# Refining a minibinder against a WapI family immunity protein

The target is a WapI family immunity protein from Coprobacillaceae, or possibly one domain of it, and the binder is a 64-residue helical miniprotein. Every structure and outcome here is computed, and none has been confirmed by experiment.

Target sequence: MWLNLCPQGVFFSIKIEDYLPVKNGKMYSNVNWTKVSCKIKCGDFINYSANREEIFFSVEVDEFKSYLKNYLKFELDEDIRGYSFTEPYLDIDFWTFSKELWMNINIRIINKDNELTRHYFKVSLSNEDVNYLYLYLCLITNEISENDHRIREMINKKIITEKTVLD

Starting design: GPSPYYYEAAEVLKALAKKLGVKEYSEQDINAFYLFKRQQQKKTKDEKIVLDAAKEFVKERFGL

The binder's N-terminal loop and first helix lie against target W33, E53, E54 and the stretch from E87 to Y89. Its second helix supplies most of the contacts: N31 and Y34 hydrogen-bond to the target, while L35 rests among target M27, Y28, F57, E60 and T86. From the third helix, binder F57 and R61 reach target Y28.

Each round makes two substitutions in the best design so far, which is initially this starting design.

## Round 1: F36N and Q39R

The predicted verdict on F36N with Q39R is much worse binding. In the second helix, binder F36 lies against target Y28, while Q39 hydrogen-bonds to that tyrosine and touches target M27. The variant cannot be placed reliably, so its contacts are unknown. Trading a hydrophobic ring for a small amide, beside a longer, charged neighbor, may spoil the fit around target Y28. Neither substitution is kept.

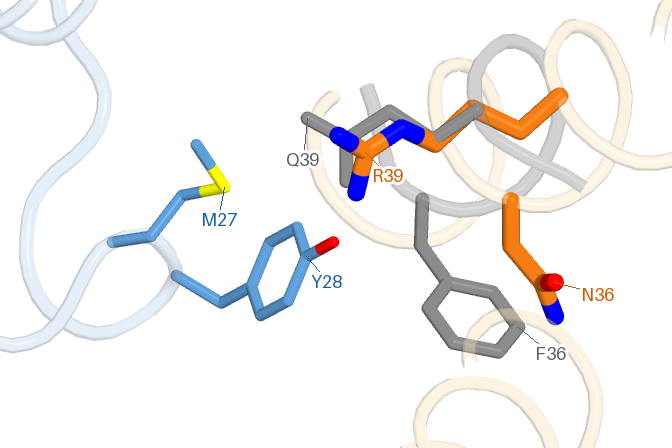
Q39R and F36N, laid onto the earlier design's pose near target M27 and Y28, with old side chains in gray, new ones in orange and target residues in blue. The close-ups each come from a single predicted structure, whose polar contacts are dashed; a bond that most other predictions lack is treated as absent in the text.

## Round 2: P2R and Q28N

For binding to the target, P2R with Q28N is predicted to be beneficial. In the N-terminal loop, arginine preserves the proline's packing against target W33 and E54 and adds a salt bridge to E54, a natural partner for its positive charge.

In the second helix, the shorter N28 keeps a hydrogen bond to the backbone of target V31, swaps the one to target N32 for the backbone of S29, and nestles against target N30 and V31. Either change could account for the gain, and both are carried forward.

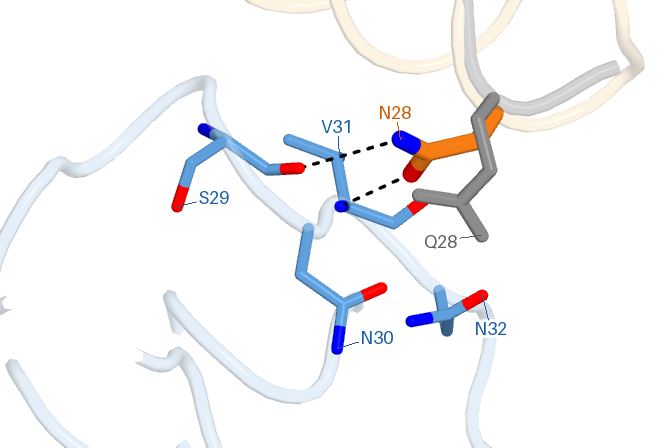
Q28N beside target S29, N30, V31 and N32.

## Round 3: P4Q and A32W

Pairing P4Q with A32W is unfavorable for predicted binding. Position 4, in the first helix, only grazes the target as either residue. In the second helix, tryptophan meets the same target residues as alanine, Y28 and V31, while binder N28 loses its contacts with target S29 and N30. The large ring finds no new partner and may crowd a spot where a methyl group suffices. Both are discarded.

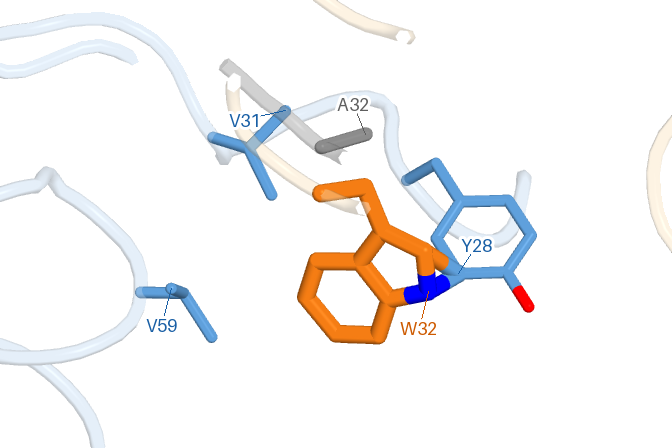
A32W near target Y28, V31 and V59.

## Round 4: G1S and Y5F

Once G1S and Y5F are made, the modelled interaction is weakened. Serine retains glycine's hydrogen bond to target E53, which uses the binder's backbone and needs no side chain. In the first helix, phenylalanine still rests on target P88 but lacks the tyrosine's contact with target L116. That shorter reach may matter, although small gains and losses elsewhere blur the picture. The pair is dropped.

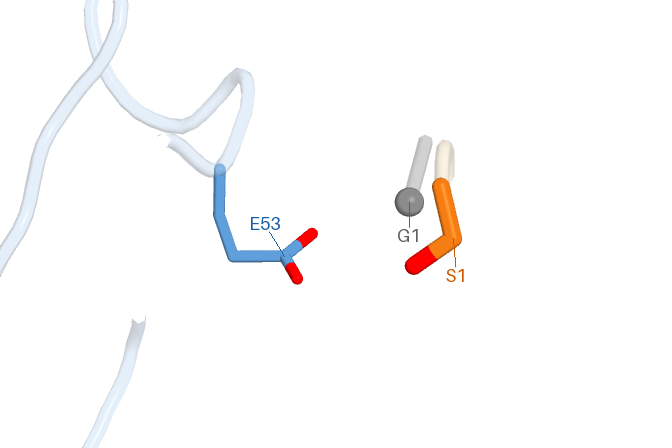
G1S next to target E53.

## Round 5: R2K and L35Q

Consider R2K with L35Q, which is predicted to worsen binding sharply. Binder R2 forms the salt bridge to target E54, and L35 sits against target M27, Y28 and F57. No dependable arrangement emerges for the variant. Since lysine preserves the charge, the likelier culprit is a polar amide on that hydrophobic patch, though losing arginine's broad, flat tip could also contribute. Neither is retained.

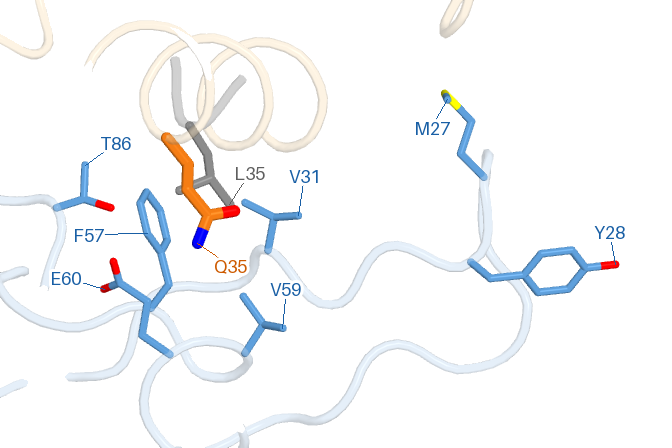
L35Q among target M27, Y28, V31, F57, V59, E60 and T86.

## Round 6: Y5L and N28Y

Y5L and N28Y in the binder are expected to lower affinity. Like phenylalanine before it, leucine at position 5 touches target P88 but misses L116. Tyrosine at binder position 28 lies against target V31 and N32, giving up the asparagine's hydrogen bonds to the backbone of target S29 and V31. A compact side chain plausibly suits this loop better. Binder S3 also loses its backbone hydrogen bond to target E87. Both substitutions are set aside.

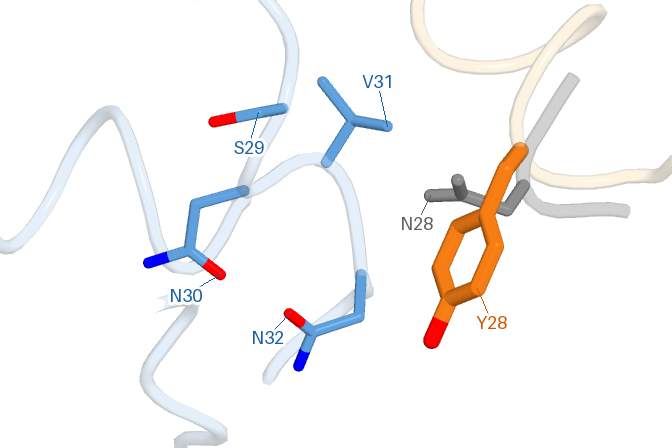
N28Y beside target S29, N30, V31 and N32.

## Round 7: Y6W and E27M

For Y6W with E27M, the computed verdict is far poorer binding. Both positions face target W33: Y6 presses against it from the first helix, and E27 brushes it from the second. The variant's position on the target is too uncertain to give contacts. The larger ring may not fit beside the target's tryptophan, but its effect cannot be separated from removing the glutamate. Neither goes forward.

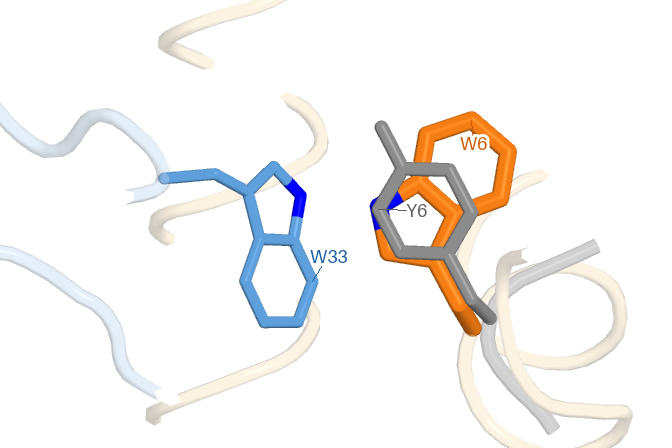
Y6W next to target W33.

## Round 8: A54G and K55E

A54G with K55E is predicted to benefit binding. Both lie in the third helix, and neither has a stable contact with the target before or after. Elsewhere, binder Y34 gains packing against target E87, while binder Y5 parts from target L116 and binder N28 from target S29 and N30, suggesting those contacts are dispensable.

The contacts do not explain the gain, and glycine ordinarily destabilizes a helix, so any effect is presumably indirect. Both substitutions join the best design so far.

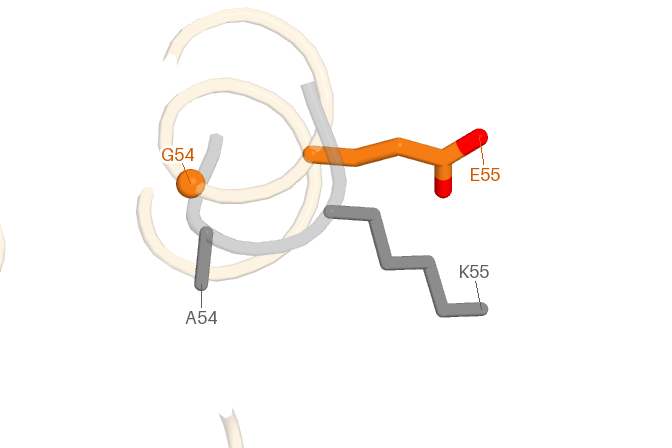
A54G and K55E, with no target residue close enough to be drawn.

## Round 9: L35Y and K42Y

The combination of L35Y and K42Y is modelled as unfavorable. Tyrosine at binder position 35 keeps most of leucine's partners, exchanges target T86 for V59 and hydrogen-bonds to target E63. Farther along the helix, Y42 bonds to the backbone of target F85, which the lysine scarcely reaches.

However, binder R2 loses its packing on target E54, and binder Y34 its packing on target E87. The larger rings may gain their hydrogen bonds at the expense of the overall fit. The pair is rejected.

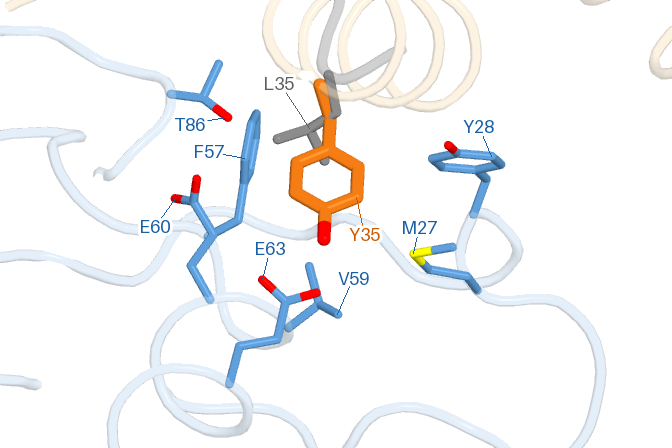
L35Y among target M27, Y28, F57, V59, E60, E63 and T86.

## Round 10: Y34L and L35Y

With Y34L and L35Y in place, the predicted interaction is severely undermined. Binder Y34 lies against target F57, T86 and E87, and hydrogen-bonds to E87. Leucine touches target W33 and F57 but has no hydroxyl for that bond. Binder Y35 again reaches target E63, while binder S3 loses its backbone bond to target E87.

The drop exceeds that of round 9, which shares L35Y. This points toward the loosened hold on target E87, without isolating it. Neither substitution stays.

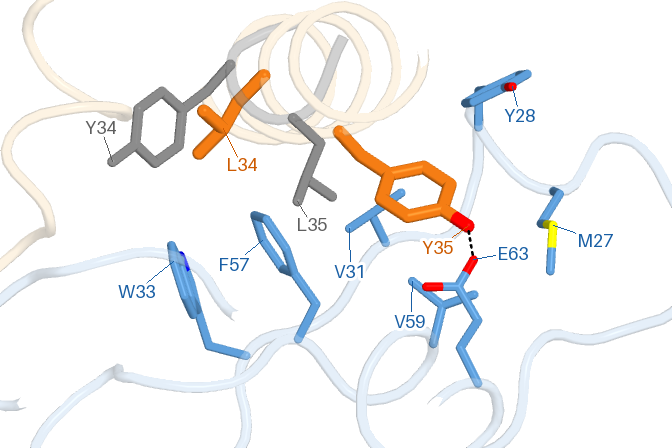
L35Y and Y34L among target M27, Y28, V31, W33, F57, V59 and E63.

## Round 11: R2L and Q39G

Take R2L with Q39G, which greatly weakens binding in the prediction. Leucine still lies against target W33 and E54, but the salt bridge disappears, along with backbone hydrogen bonds from binder position 2 to target Y89 and from binder S3 to target E87. Packing alone seems a poor replacement for arginine. Binder Q39 only skims target Y28 by now, so glycine removes little contact, though it could loosen the second helix. Both are left behind.

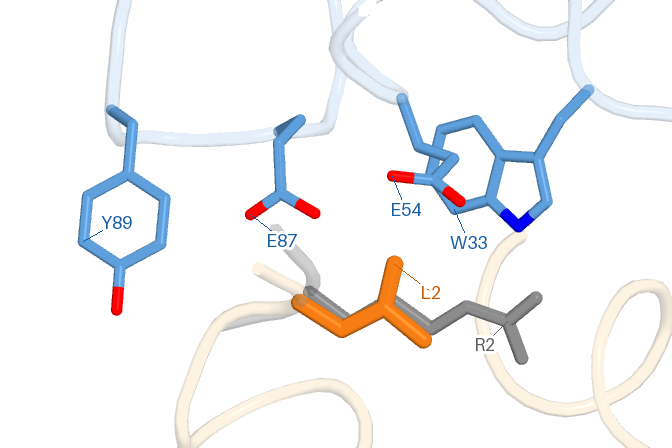
R2L near target W33, E54, E87 and Y89.

## Round 12: N31L and A32W

N31L together with A32W is expected to lower affinity substantially. Binder N31 hydrogen-bonds to the backbone of target V31 and fits against target V31 and F57, while binder A32 sits close to target Y28 and V31. The variant has no trustworthy placement. Leucine's side chain cannot make the amide's bond, and tryptophan may add crowding, as suspected in round 3. The pair is not adopted.

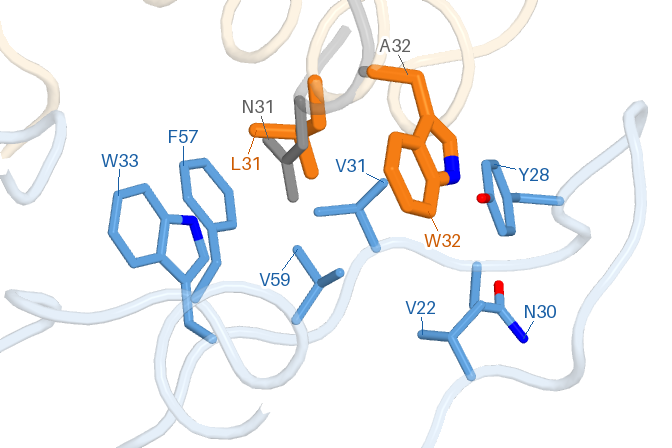
A32W and N31L near target V22, Y28, N30, V31, W33, F57 and V59.

## Round 13: R2M and S3D

The verdict on R2M with S3D is a steep fall in predicted binding. Methionine holds none of arginine's contacts, including the salt bridge to target E54. Binder S3 hydrogen-bonds to target E87 through both backbone and side chain, whereas aspartate loses those bonds and brings a negative charge near the glutamate. Binder G1 and Y34 also lose their bonds to target E53 and E87, respectively. Lost attraction and new repulsion probably combine at this acidic surface. Neither change is kept.

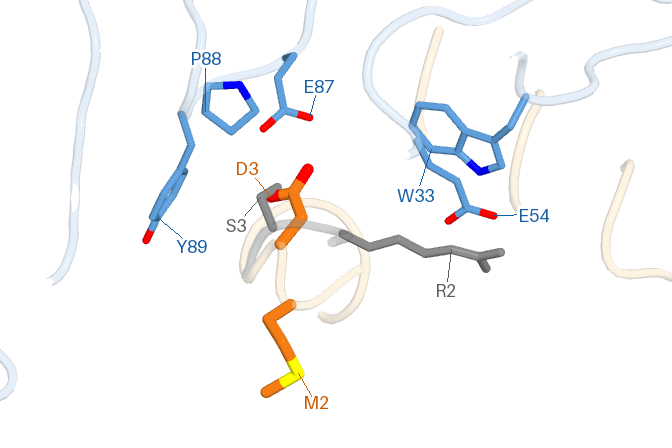
S3D and R2M near target W33, E54, E87, P88 and Y89.

## Round 14: F36V and K37Y

For predicted binding, F36V with K37Y is beneficial. Valine maintains phenylalanine's contact with target Y28 using a smaller hydrophobic group. Its neighbor at position 37 makes no lasting target contact as either lysine or tyrosine. Binder K42 gains a hydrogen bond to the backbone of target F85, while binder R61 loses one to the backbone of target Y28. This exchange does not clearly explain the improvement. Both substitutions are carried forward.

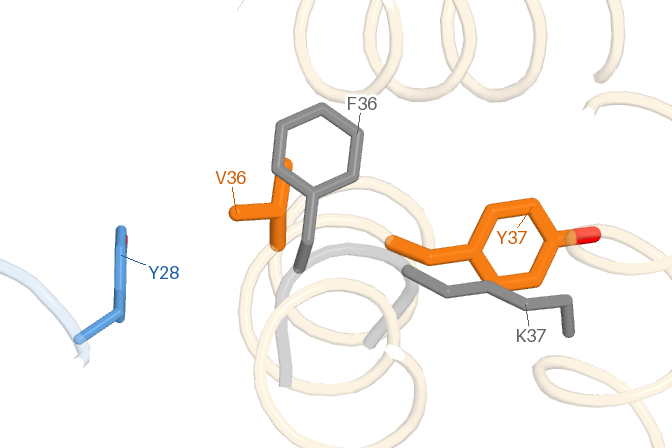
F36V and K37Y, with target Y28.

## Round 15: V36F and F57V

Combining V36F and F57V has little effect on predicted binding. Binder V36 and F57 both touch target Y28, and neither replacement does so consistently. Binder A32 and L35 lose contact with it too. The contacts leave the steady outcome unexplained, but it cautions against crediting valine alone for round 14. The best design so far is unchanged.

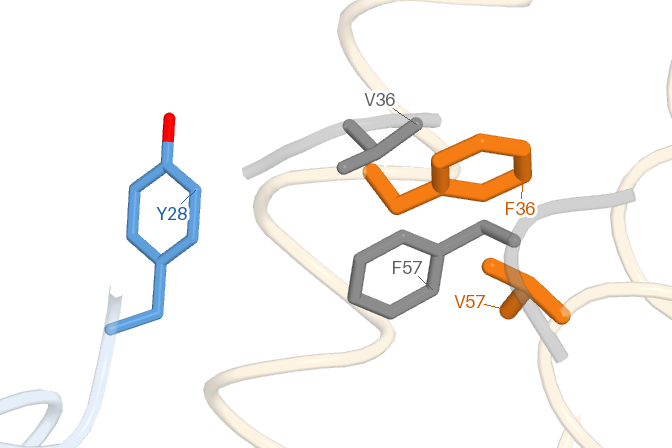
F57V and V36F near target Y28.

## Round 16: S3Q and L35Y

After S3Q and L35Y, the modelled interaction is much weaker. Glutamine lies against target P88 and Y89 but loses both of serine's hydrogen bonds to target E87, probably because it is too long for that geometry. Binder Y35 once more bonds to target E63, and once more binder Y34 loses its packing on target E87. Both substitutions are discarded.

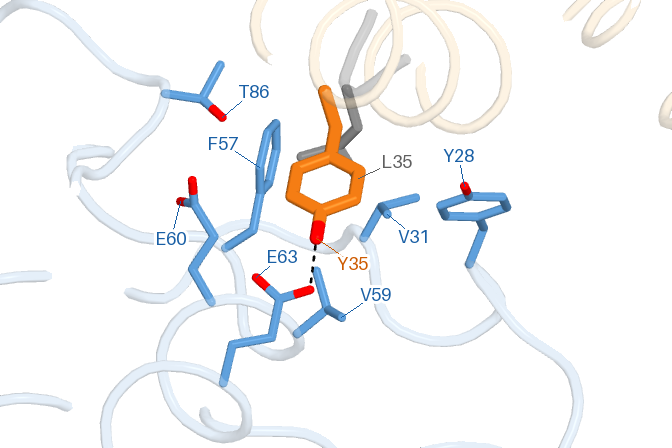
L35Y among target Y28, V31, F57, V59, E60, E63 and T86.

## The final design and what the target favors

The best design overall comes from round 14 and carries P2R, Q28N, F36V, K37Y, A54G and K55E. Its interface is modelled with confidence, and its predicted binding is far better than that of the starting design.

Final design: GRSPYYYEAAEVLKALAKKLGVKEYSENDINAFYLVYRQQQKKTKDEKIVLDAGEEFVKERFGL

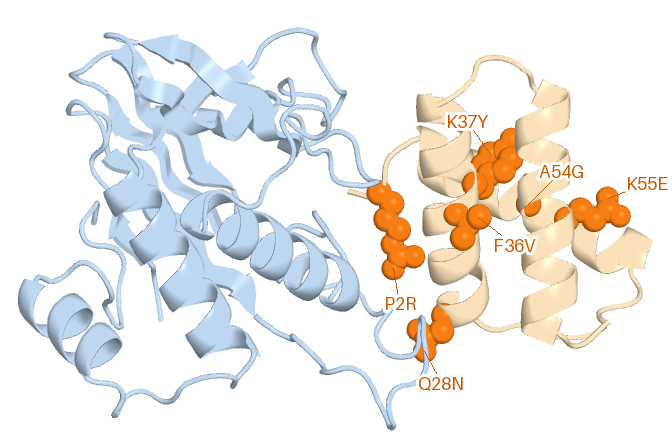
The whole final complex, with the target in pale blue, the binder in pale orange and the side chains that differ from the start as orange spheres.

Because substitutions come in pairs, preferences at single positions remain inferences. At the target's acidic surface, the predictions favor arginine at binder position 2 to pair with target E54, and a short hydroxyl side chain at position 3 to bond with target E87. Binder Y34 holds that same glutamate from the second helix, while binder Y5 and Y6 cover target P88 and W33.

Around target Y28, V31 and F57, the predictions favor modest side chains on the binder: asparagine at 28 and 31, alanine at 32 and leucine at 35. Position 36 appears to accept either valine or phenylalanine.

The predictions argue against negative charge near target E87, replacing binder R2, glutamine or tyrosine at binder position 35, and tryptophan at binder positions 6 or 32. They consistently favor preserving the hydrogen bonds to target E87 over using a bulkier side chain to reach target E63.